# Minibinder variants against DNA-directed RNA polymerase subunit F

The target is DNA-directed RNA polymerase subunit F from a Candidatus Bathyarchaeota archaeon.

Target sequence: MVFREVENSGILEEVPLTLWELIDLLEKRRKGKHWESTDQRRTYEYATSIVKLSKEDSEQLLNILLNKFKIPRIVAVQLVNVLPVTVDELEPFLKQIEKIGGKLESEEREKFVRELLSVLREYWKKSKAVLEEKEEEEEST

Starting binder sequence: RSLTLAEFRALTDEFGLGFPPEFLDGARPGDRVLIYDFRVRYNPRTKRLGVTFREALIDPRGRVLAELVRVFEFPAEPEEVAAIRRLR

Predicted structure:
């Protein structure tokens, strides 16, 4: 199923989201009753399956990216959701940042990347991936 | 972070998601799938929400080799619309 946003609708109200914002948006629907739509249930379960950070850590990281690094929200939410930890993983998001905010000079770019990766790596260490590793050790058969 | 090809196949199988066979045609064992760019959309004319995101096949250097856009769509509830408007 393909949307033609420009051609097929007048005005769409669209918001980029962290996975926790998406989970919270859908959670109210689950609490009130069983899922009325398979797509709602699958969306909720998919998001909860792939989210790596706690809600608190997700909010803290987003705040740092927006306020310290001045990263546009559309990119910042993606960084929270994805948690890239190498230069190669970060590169597509850097291109998007520069497309929106202008190209950084070589030395300035290297400093930005170094500092940004330092923060992203810090939050990766706190992530669900570490908890899943611990759970696998406890559940191993 | 991204998924291995095995993790991606397991995830799509778990949730009953299909993908075009050609999406993985050029994939090599070290390639990965990145799931990103989550958005929610409300169409006031149809009263429907759409949740969209992307799945990109990437090489070890992060270059995009192929990409899918996923869409989950359902009737909107008033509280969901209000939540979206608060986030704008």
């Amino acid at each position: 199923m393909v949307f033609r946003e420009v051609e097929n609708s007048g005005i769409l109200e669209e918001v980029p989201l962290t996975l926790w914002e998406l989970i919270d948006l859908l959670e109210k629907r689950r609490k009130g009753k069983h899922w009325e739509s398979t797509d709602q249930r699958r969306t909720y379960e998919y998001a909860t399956s792939i989210v790596k950070l706690s809600k608190e850590d997700s909010e803290q990281l987003l705040n740092i990216l927006l306020n310290k690094f001045k990263i546009p929200r559309i990119v910042a939410v993606q960084l929270v959701n994805v948690l890239p930890v190498t230069v190669d993983e970060l590169e597509p998001f850097l291109k998007q940042i520069e497309k929106i905010g202008g190209k950084l000079e070589s030395e300035e770019r290297e400093k930005f990347v170094r500092e940004l990766l330092s923060v992203l790596r810090e939050y990766w260490k706190k992530s669900k991936a570490v908890l899943e590793e611990k759970e696998e050790e406890e559940e191993s058969t | 972070r991204s998924l291995t090809l095995a993790e991606f196949r397991a995830l799509t199988d778990e949730f009953g998601l299909g993908f075009p066979p050609e999406f993985l045609d050029g994939a090599r064992p070290g390639d990965r799938v990145l799931i990103y760019d989550f958005r929610v959309r409300y169409n006031p004319r149809t009263k429907r929400l759409g949740v969209t995101f992307r799945e990109a096949l990437i090489d070890p250097r992060g270059r995009v080799l192929a990409e899918l856009v996923r869409v989950f769509e359902f009737p909107a509830e008033p509280e969901e619309v209000a939540a979206i408007r608060r986030l704008r």

All structures and outcomes below were computed, and none has been tested in the laboratory.

## 1. Glu77Lys/Glu80Ile

Glu80, in the binder's third helix, lay against target Leu25 and formed a salt bridge with target Arg29, which the binder's loop residue Glu77 only grazed. The variant was a far poorer predicted binder, and the starting design remained the parent. Lys77 paired with target Glu36, while Ile80 kept only Leu25. The new salt bridge may not have compensated for losing the old one.

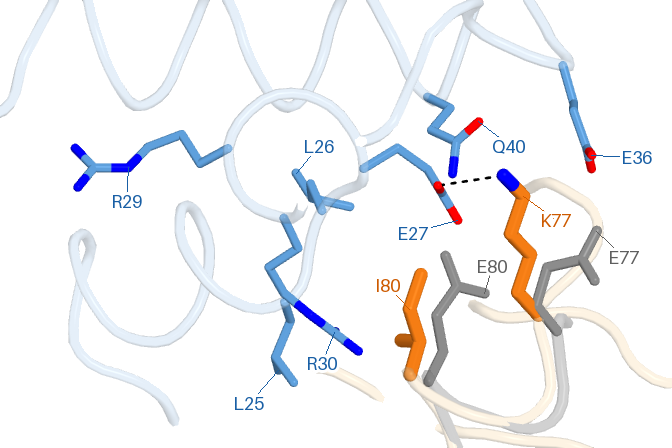
Glu77Lys/Glu80Ile near target Leu25, Arg29 and Glu36, with old side chains gray, new ones orange and target residues blue. These views use one predicted model apiece and draw its polar contacts as dashes; only those that persist from model to model count as bonds in the text.

## 2. Glu55Trp/Glu73Asn

On the binder's third strand, Glu55 hydrogen-bonded to target Tyr46; on the fourth, Glu73 brushed target Asp39. The pair was predicted to be damaging and was dropped. Trp55 still hydrogen-bonded to Tyr46, and Asn73 lightly touched target Glu7 and Asp39, so the contacts offered no clear explanation.

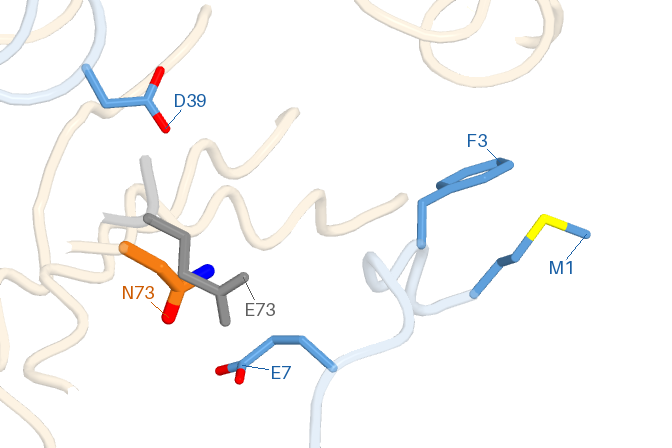
Glu73Asn with target Glu7 and Asp39.

## 3. Arg39Leu

Arg39, on the binder's second strand, rested against target Glu14 and Pro16 and formed a salt bridge with Glu14. Leucine here was predicted to be severely damaging and was not kept. It reached both target residues but could not pair with the carboxylate, suggesting that charge mattered more than nonpolar contact at this position.

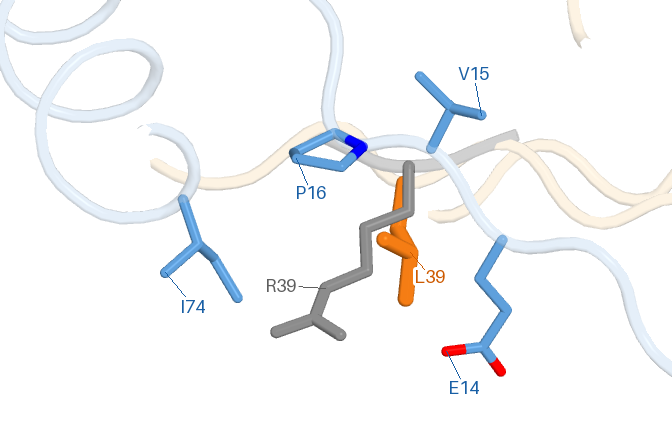
Arg39Leu beside target Glu14 and Pro16.

## 4. Pro75Tyr/Glu80Thr

The backbone of binder Pro75, on the fourth strand, hydrogen-bonded to target Arg29, the salt-bridge partner of binder Glu80. This variant was a poorer predicted binder than the parent, which stayed. Tyr75 preserved the hydrogen bond, but Thr80 touched only target Leu25. Binder Arg1 also lost its bonds to target Val82 and Glu89. As in variant 1, losing the Arg29 salt bridge probably contributed, though neither variant isolated it.

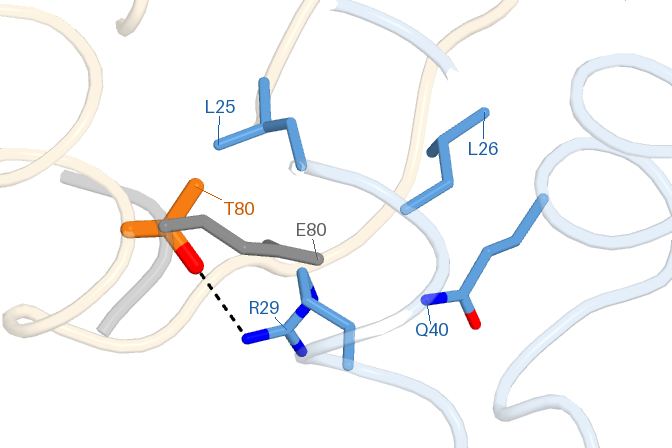
Glu80Thr near target Leu25 and Arg29.

## 5. Phe15His/Ile84Val

Phe15, in the binder's first helix, lay across target Glu45, Tyr46 and Ser49, while Ile84, in the third helix, touched target Val15. The combination was predicted to be advantageous and became the parent. His15 stayed against Glu45 and Tyr46 and hydrogen-bonded to Ser49; Val84 only skimmed target Glu13 and Val15. A compact, polar ring plausibly suited this partly polar surface, but the gain could have come from either substitution.

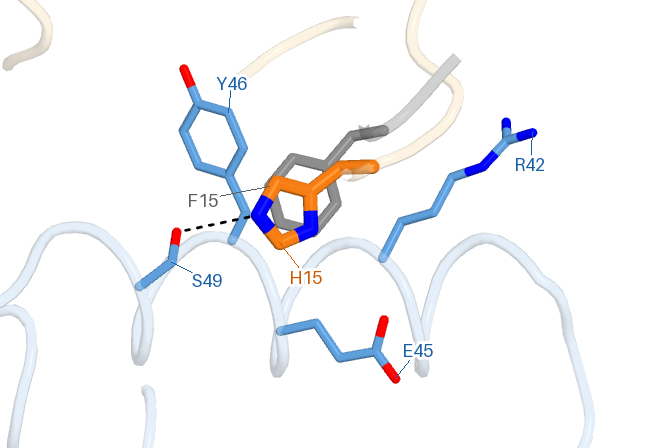
Phe15His among target Glu45, Tyr46 and Ser49.

## 6. Thr12Leu/Gly30Asp

Neither Thr12, in the binder's first helix, nor Gly30, in a loop, had a persistent target contact. Replacing both gave a poorer predicted binder, and the parent was retained. Leu12 reached target Tyr46 while binder Ile35 lost it, and Asp30 found no steady partner. Leucine may have displaced a useful contact, or the loop may have needed glycine's backbone freedom.

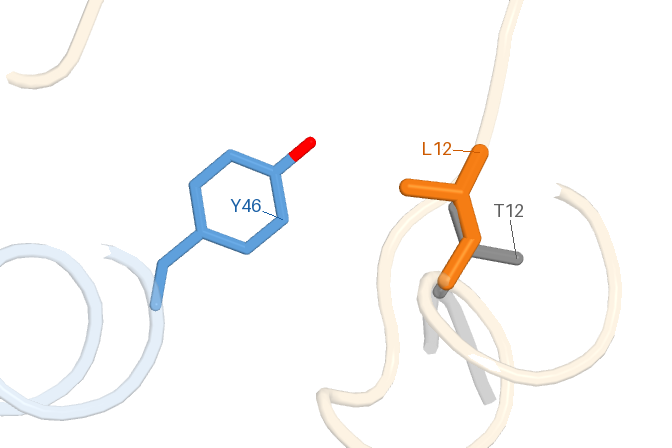
Thr12Leu next to target Tyr46.

## 7. Ile35Met

Ile35, on the binder's first strand, sat against target Tyr46. Methionine was predicted to be highly damaging and was discarded. It kept Tyr46 and also reached target Ile50, although binder Arg1 lost touch with target Val85. Added reach was evidently not enough; isoleucine's rigid, beta-branched shape may have supported the strand better.

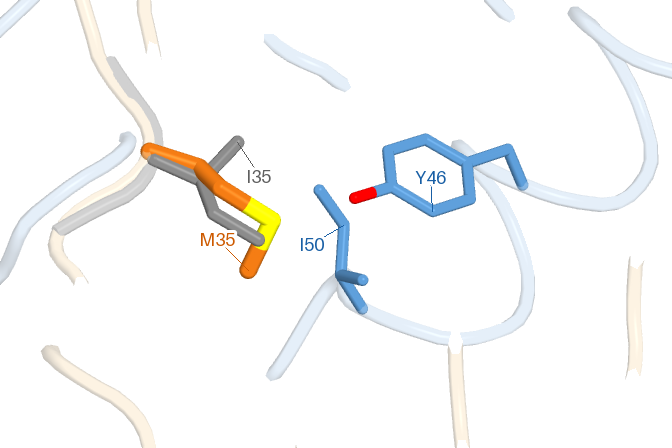
Ile35Met with target Tyr46 and Ile50.

## 8. Arg1Gln/Arg39Glu

The binder's N-terminal Arg1 made a backbone hydrogen bond with target Val82, touched target Val85 and Trp124, and formed a salt bridge with target Glu89. Binder Arg39 paired with target Glu14. The result was a much poorer predicted binder, leaving the parent unchanged. Gln1 bonded to the backbone of target Val82 and Leu83 and kept Trp124, but lost Val85 and Glu89. Glu39 put a negative charge beside Glu14. That repulsion was a likely cause, consistent with variant 3, so the cost of Gln1 remained unclear.

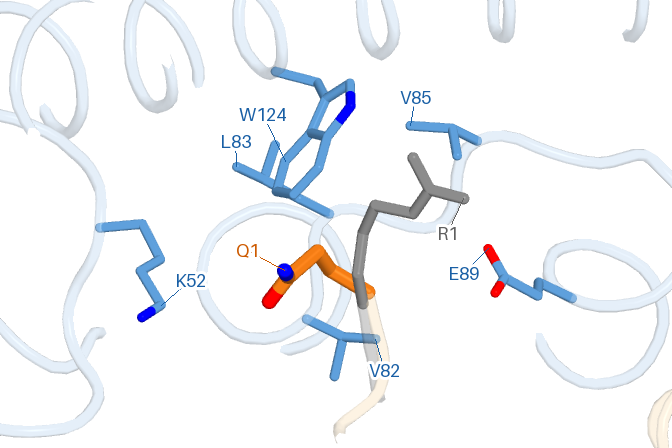
Arg1Gln near target Val82, Val85, Glu89 and Trp124.

## 9. Leu11Met/Glu73Gln

Leu11, in the binder's first helix, nestled against target Tyr46 and Ile50, and the backbone of binder Glu73 hydrogen-bonded to target Asp39. These conservative substitutions were predicted to be damaging and were not carried forward. Met11 and Gln73 reproduced the old contacts, leaving the decline unexplained.

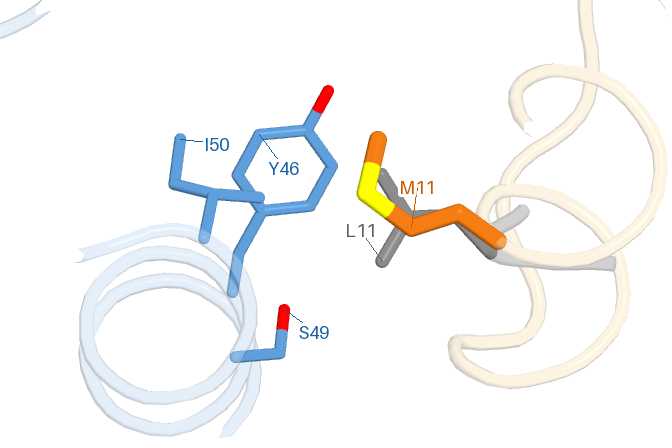
Leu11Met against target Tyr46 and Ile50.

## 10. Leu11Tyr/Glu55Asp

Both binder residues engaged target Tyr46: Glu55 through a hydrogen bond, and Leu11 through nonpolar contact that extended to target Ile50. The prediction was a far poorer binder, so the parent stood. Tyr11 touched and hydrogen-bonded to Tyr46 but lost Ile50, Asp55 had no lasting contact, and binder Leu17 also came away from Tyr46. The larger ring may have disturbed this cluster, and aspartate was probably too short to reach it.

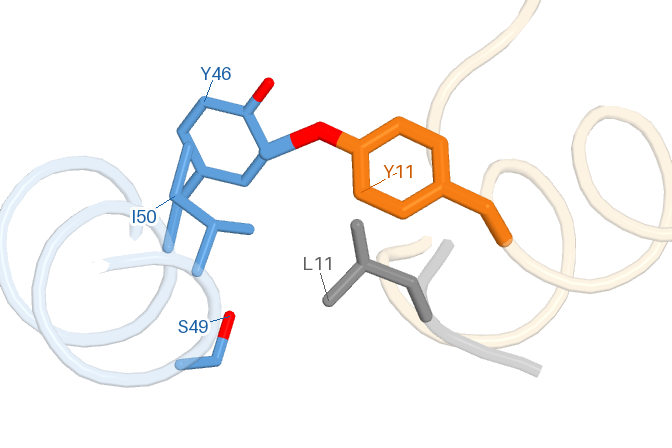
Leu11Tyr near target Tyr46 and Ile50.

## 11. His15Tyr/Ile35Leu

Binder His15 touched target Glu45 and Tyr46 and hydrogen-bonded to target Ser49, while binder Ile35 also leaned on Tyr46. The variant was predicted to be strongly damaging and was set aside. The binder shifted: Tyr15 lay against target Thr38 and Arg42, and binder Arg1 lost target Val82, Val85 and Trp124. Leu35 kept Tyr46 and added a backbone hydrogen bond to it. Tyrosine may have been too long for the original site, or, as in variant 7, the strand may have missed its beta-branched residue.

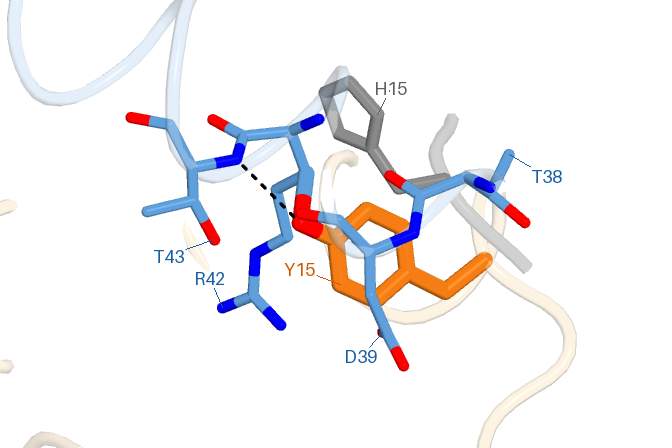
His15Tyr near target Thr38 and Arg42, with the old binder laid onto the new pose.

## 12. Tyr42Glu

Tyr42, on the binder's second strand, rested on target Glu13 and shared a backbone hydrogen bond with it. Glutamate gave a better predicted binder, which became the parent. Both the backbone bond and the side-chain contact moved to target Leu12. Elsewhere, binder His15, Leu17 and Phe72 gained contacts with target Arg42, while a few others were lost. Glu42 formed no salt bridge, so the benefit probably came from a reseating of the strand and the surrounding interface.

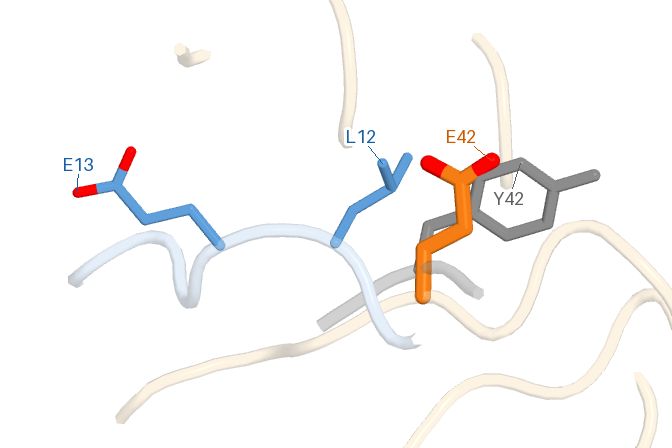
Tyr42Glu beside target Leu12 and Glu13.

## 13. Leu34Met/Thr52Ser

Leu34, on the binder's first strand, contacted target Val82, and Thr52, on the third, only grazed target Glu14. The pair was predicted to be tolerated, with no clear gain, and the parent stayed. Met34 kept Val82 and extended to target Phe93, while Ser52 had no steady partner. Either both changes mattered little or their effects cancelled.

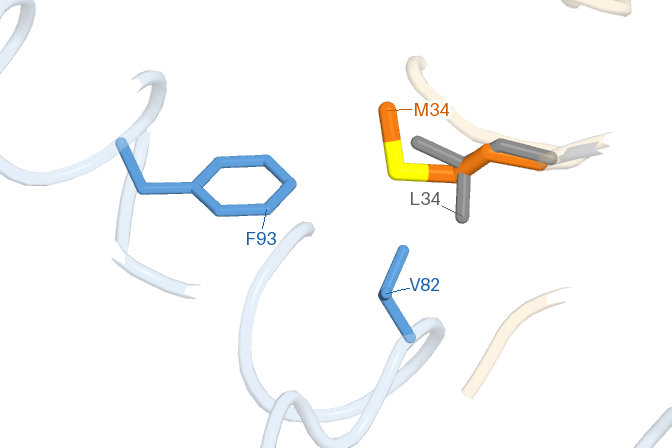
Leu34Met with target Val82 and Phe93.

## 14. Leu34Met

Here binder Leu34, the neighbor of target Val82, was replaced alone. Predicted binding was essentially unchanged, and leucine was kept. Met34 again reached target Phe93, suggesting that either nonpolar side chain served and that the extra contact added little. By comparison, Thr52Ser had probably been close to neutral in variant 13.

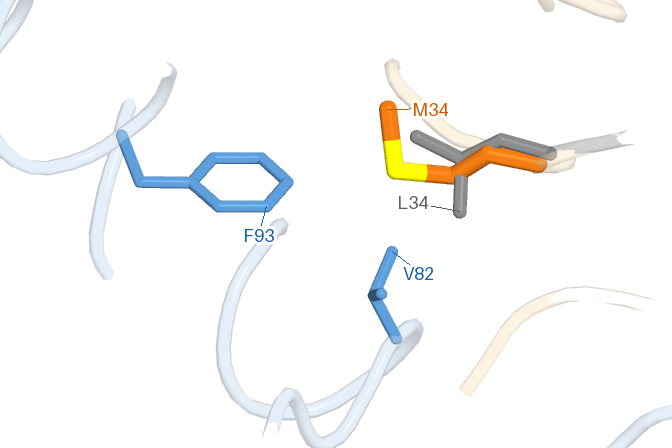
Leu34Met alone, near target Val82 and Phe93.

## 15. Lys47Gly

Lys47, on the binder's third strand, had no sustained contact with the target. Removing its side chain was predicted to be tolerated but brought no advantage, so the parent remained. Gly47 made no steady contact either, as expected for a position outside the interface.

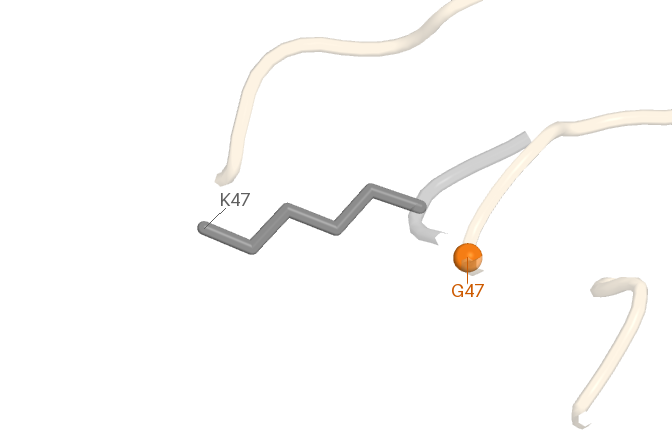
Lys47Gly, with no target residue close enough to be drawn.

## 16. Thr12Leu/Thr52Ser

Binder Thr12 lacked a steady target partner, and binder Thr52 lightly touched target Glu14. The variant was neither a better nor a poorer predicted binder and was not adopted. Leu12 just reached target Tyr46, and Ser52 still brushed Glu14. This tolerance of Leu12 pointed toward Gly30Asp as the problem in variant 6, although the parents differed.

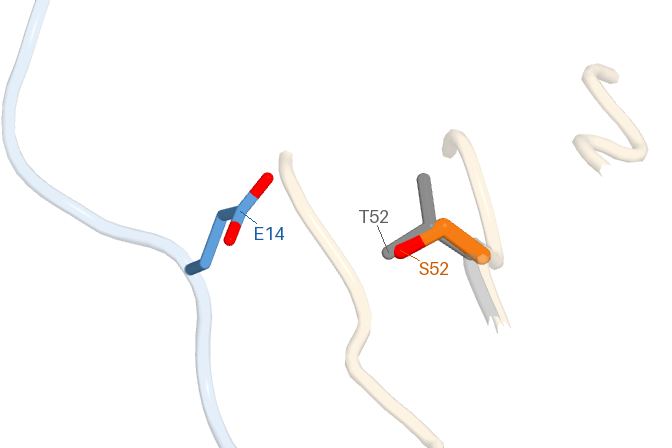
Thr52Ser next to target Glu14.

## 17. Val69Ile/Phe74Leu

On the binder's fourth strand, Val69 had no persistent target contact, whereas Phe74 lay among target Leu26, Gln40 and Thr43. The substitutions were predicted to be very damaging, and the parent was kept. Ile69 touched target Met1. Leu74 retained Gln40 and met target Arg29 but lost Leu26 and Thr43, and the salt bridge from binder Glu79 to target Lys28 disappeared. Leucine probably underfilled the space occupied by the ring, though Ile69 could also have contributed.

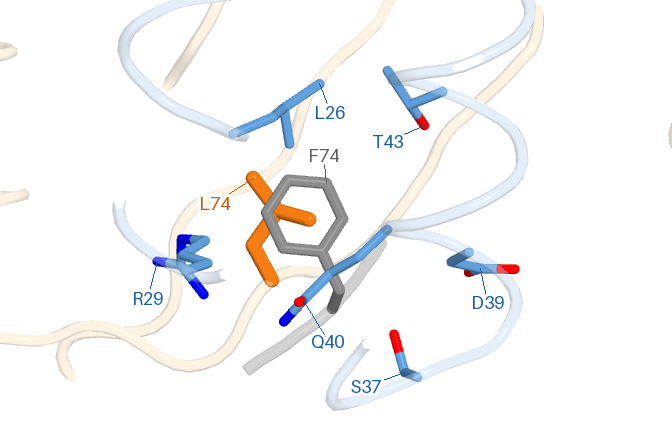
Phe74Leu near target Leu26, Arg29, Gln40 and Thr43.

## The final design and the target's preferences

The best design was variant 12, carrying Phe15His/Tyr42Glu/Ile84Val. It was a far better predicted binder than the starting design, and its interface was modelled with confidence.

Final binder sequence: RSLTLAEFRALTDEHGLGFPPEFLDGARPGDRVLIYDFRVRENPRTKRLGVTFREALIDPRGRVLAELVRVFEFPAEPEEVAAVRRLR

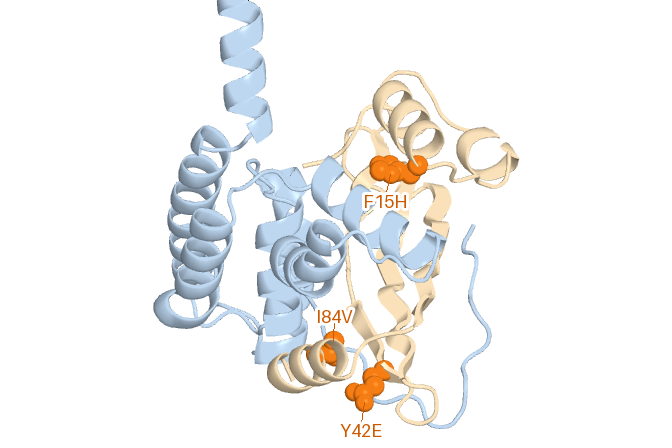
The final complex, with the target pale blue, the binder pale orange and side chains that differ from the start as orange spheres.

The predictions favored a closely fitted cluster around target Tyr46 and Ile50, built from binder Leu11, Leu17, Ile35, Phe38 and Phe53, with Glu55 supplying a hydrogen bond. Beside it, they favored the compact, polar His15 facing target Ser49, though it arrived together with Val84. Binder Phe38, Val40 and Glu42 paired through their backbones with target Leu17, Val15 and Leu12. Only position 42 of these was varied, and glutamate was preferred to tyrosine. Binder Phe74 appeared to need its aromatic bulk against target Leu26 and Thr43.

Around these contacts, the predictions favored complementary charges. The clearest case was binder Arg39 opposite target Glu14. Binder Glu80 with target Arg29, and binder Arg1 with target Glu89, were supported only by combined substitutions. Binder positions 34, 47 and 52, and probably 12, tolerated the changes tried.

The predictions argued against a nonpolar or acidic residue at binder position 39, methionine at 35 and, less directly, tyrosine at 11 or 15 or a smaller side chain at 55 or 74. Reaching additional target residues was not enough by itself: the favored designs kept the existing salt bridges and the close fit around target Tyr46.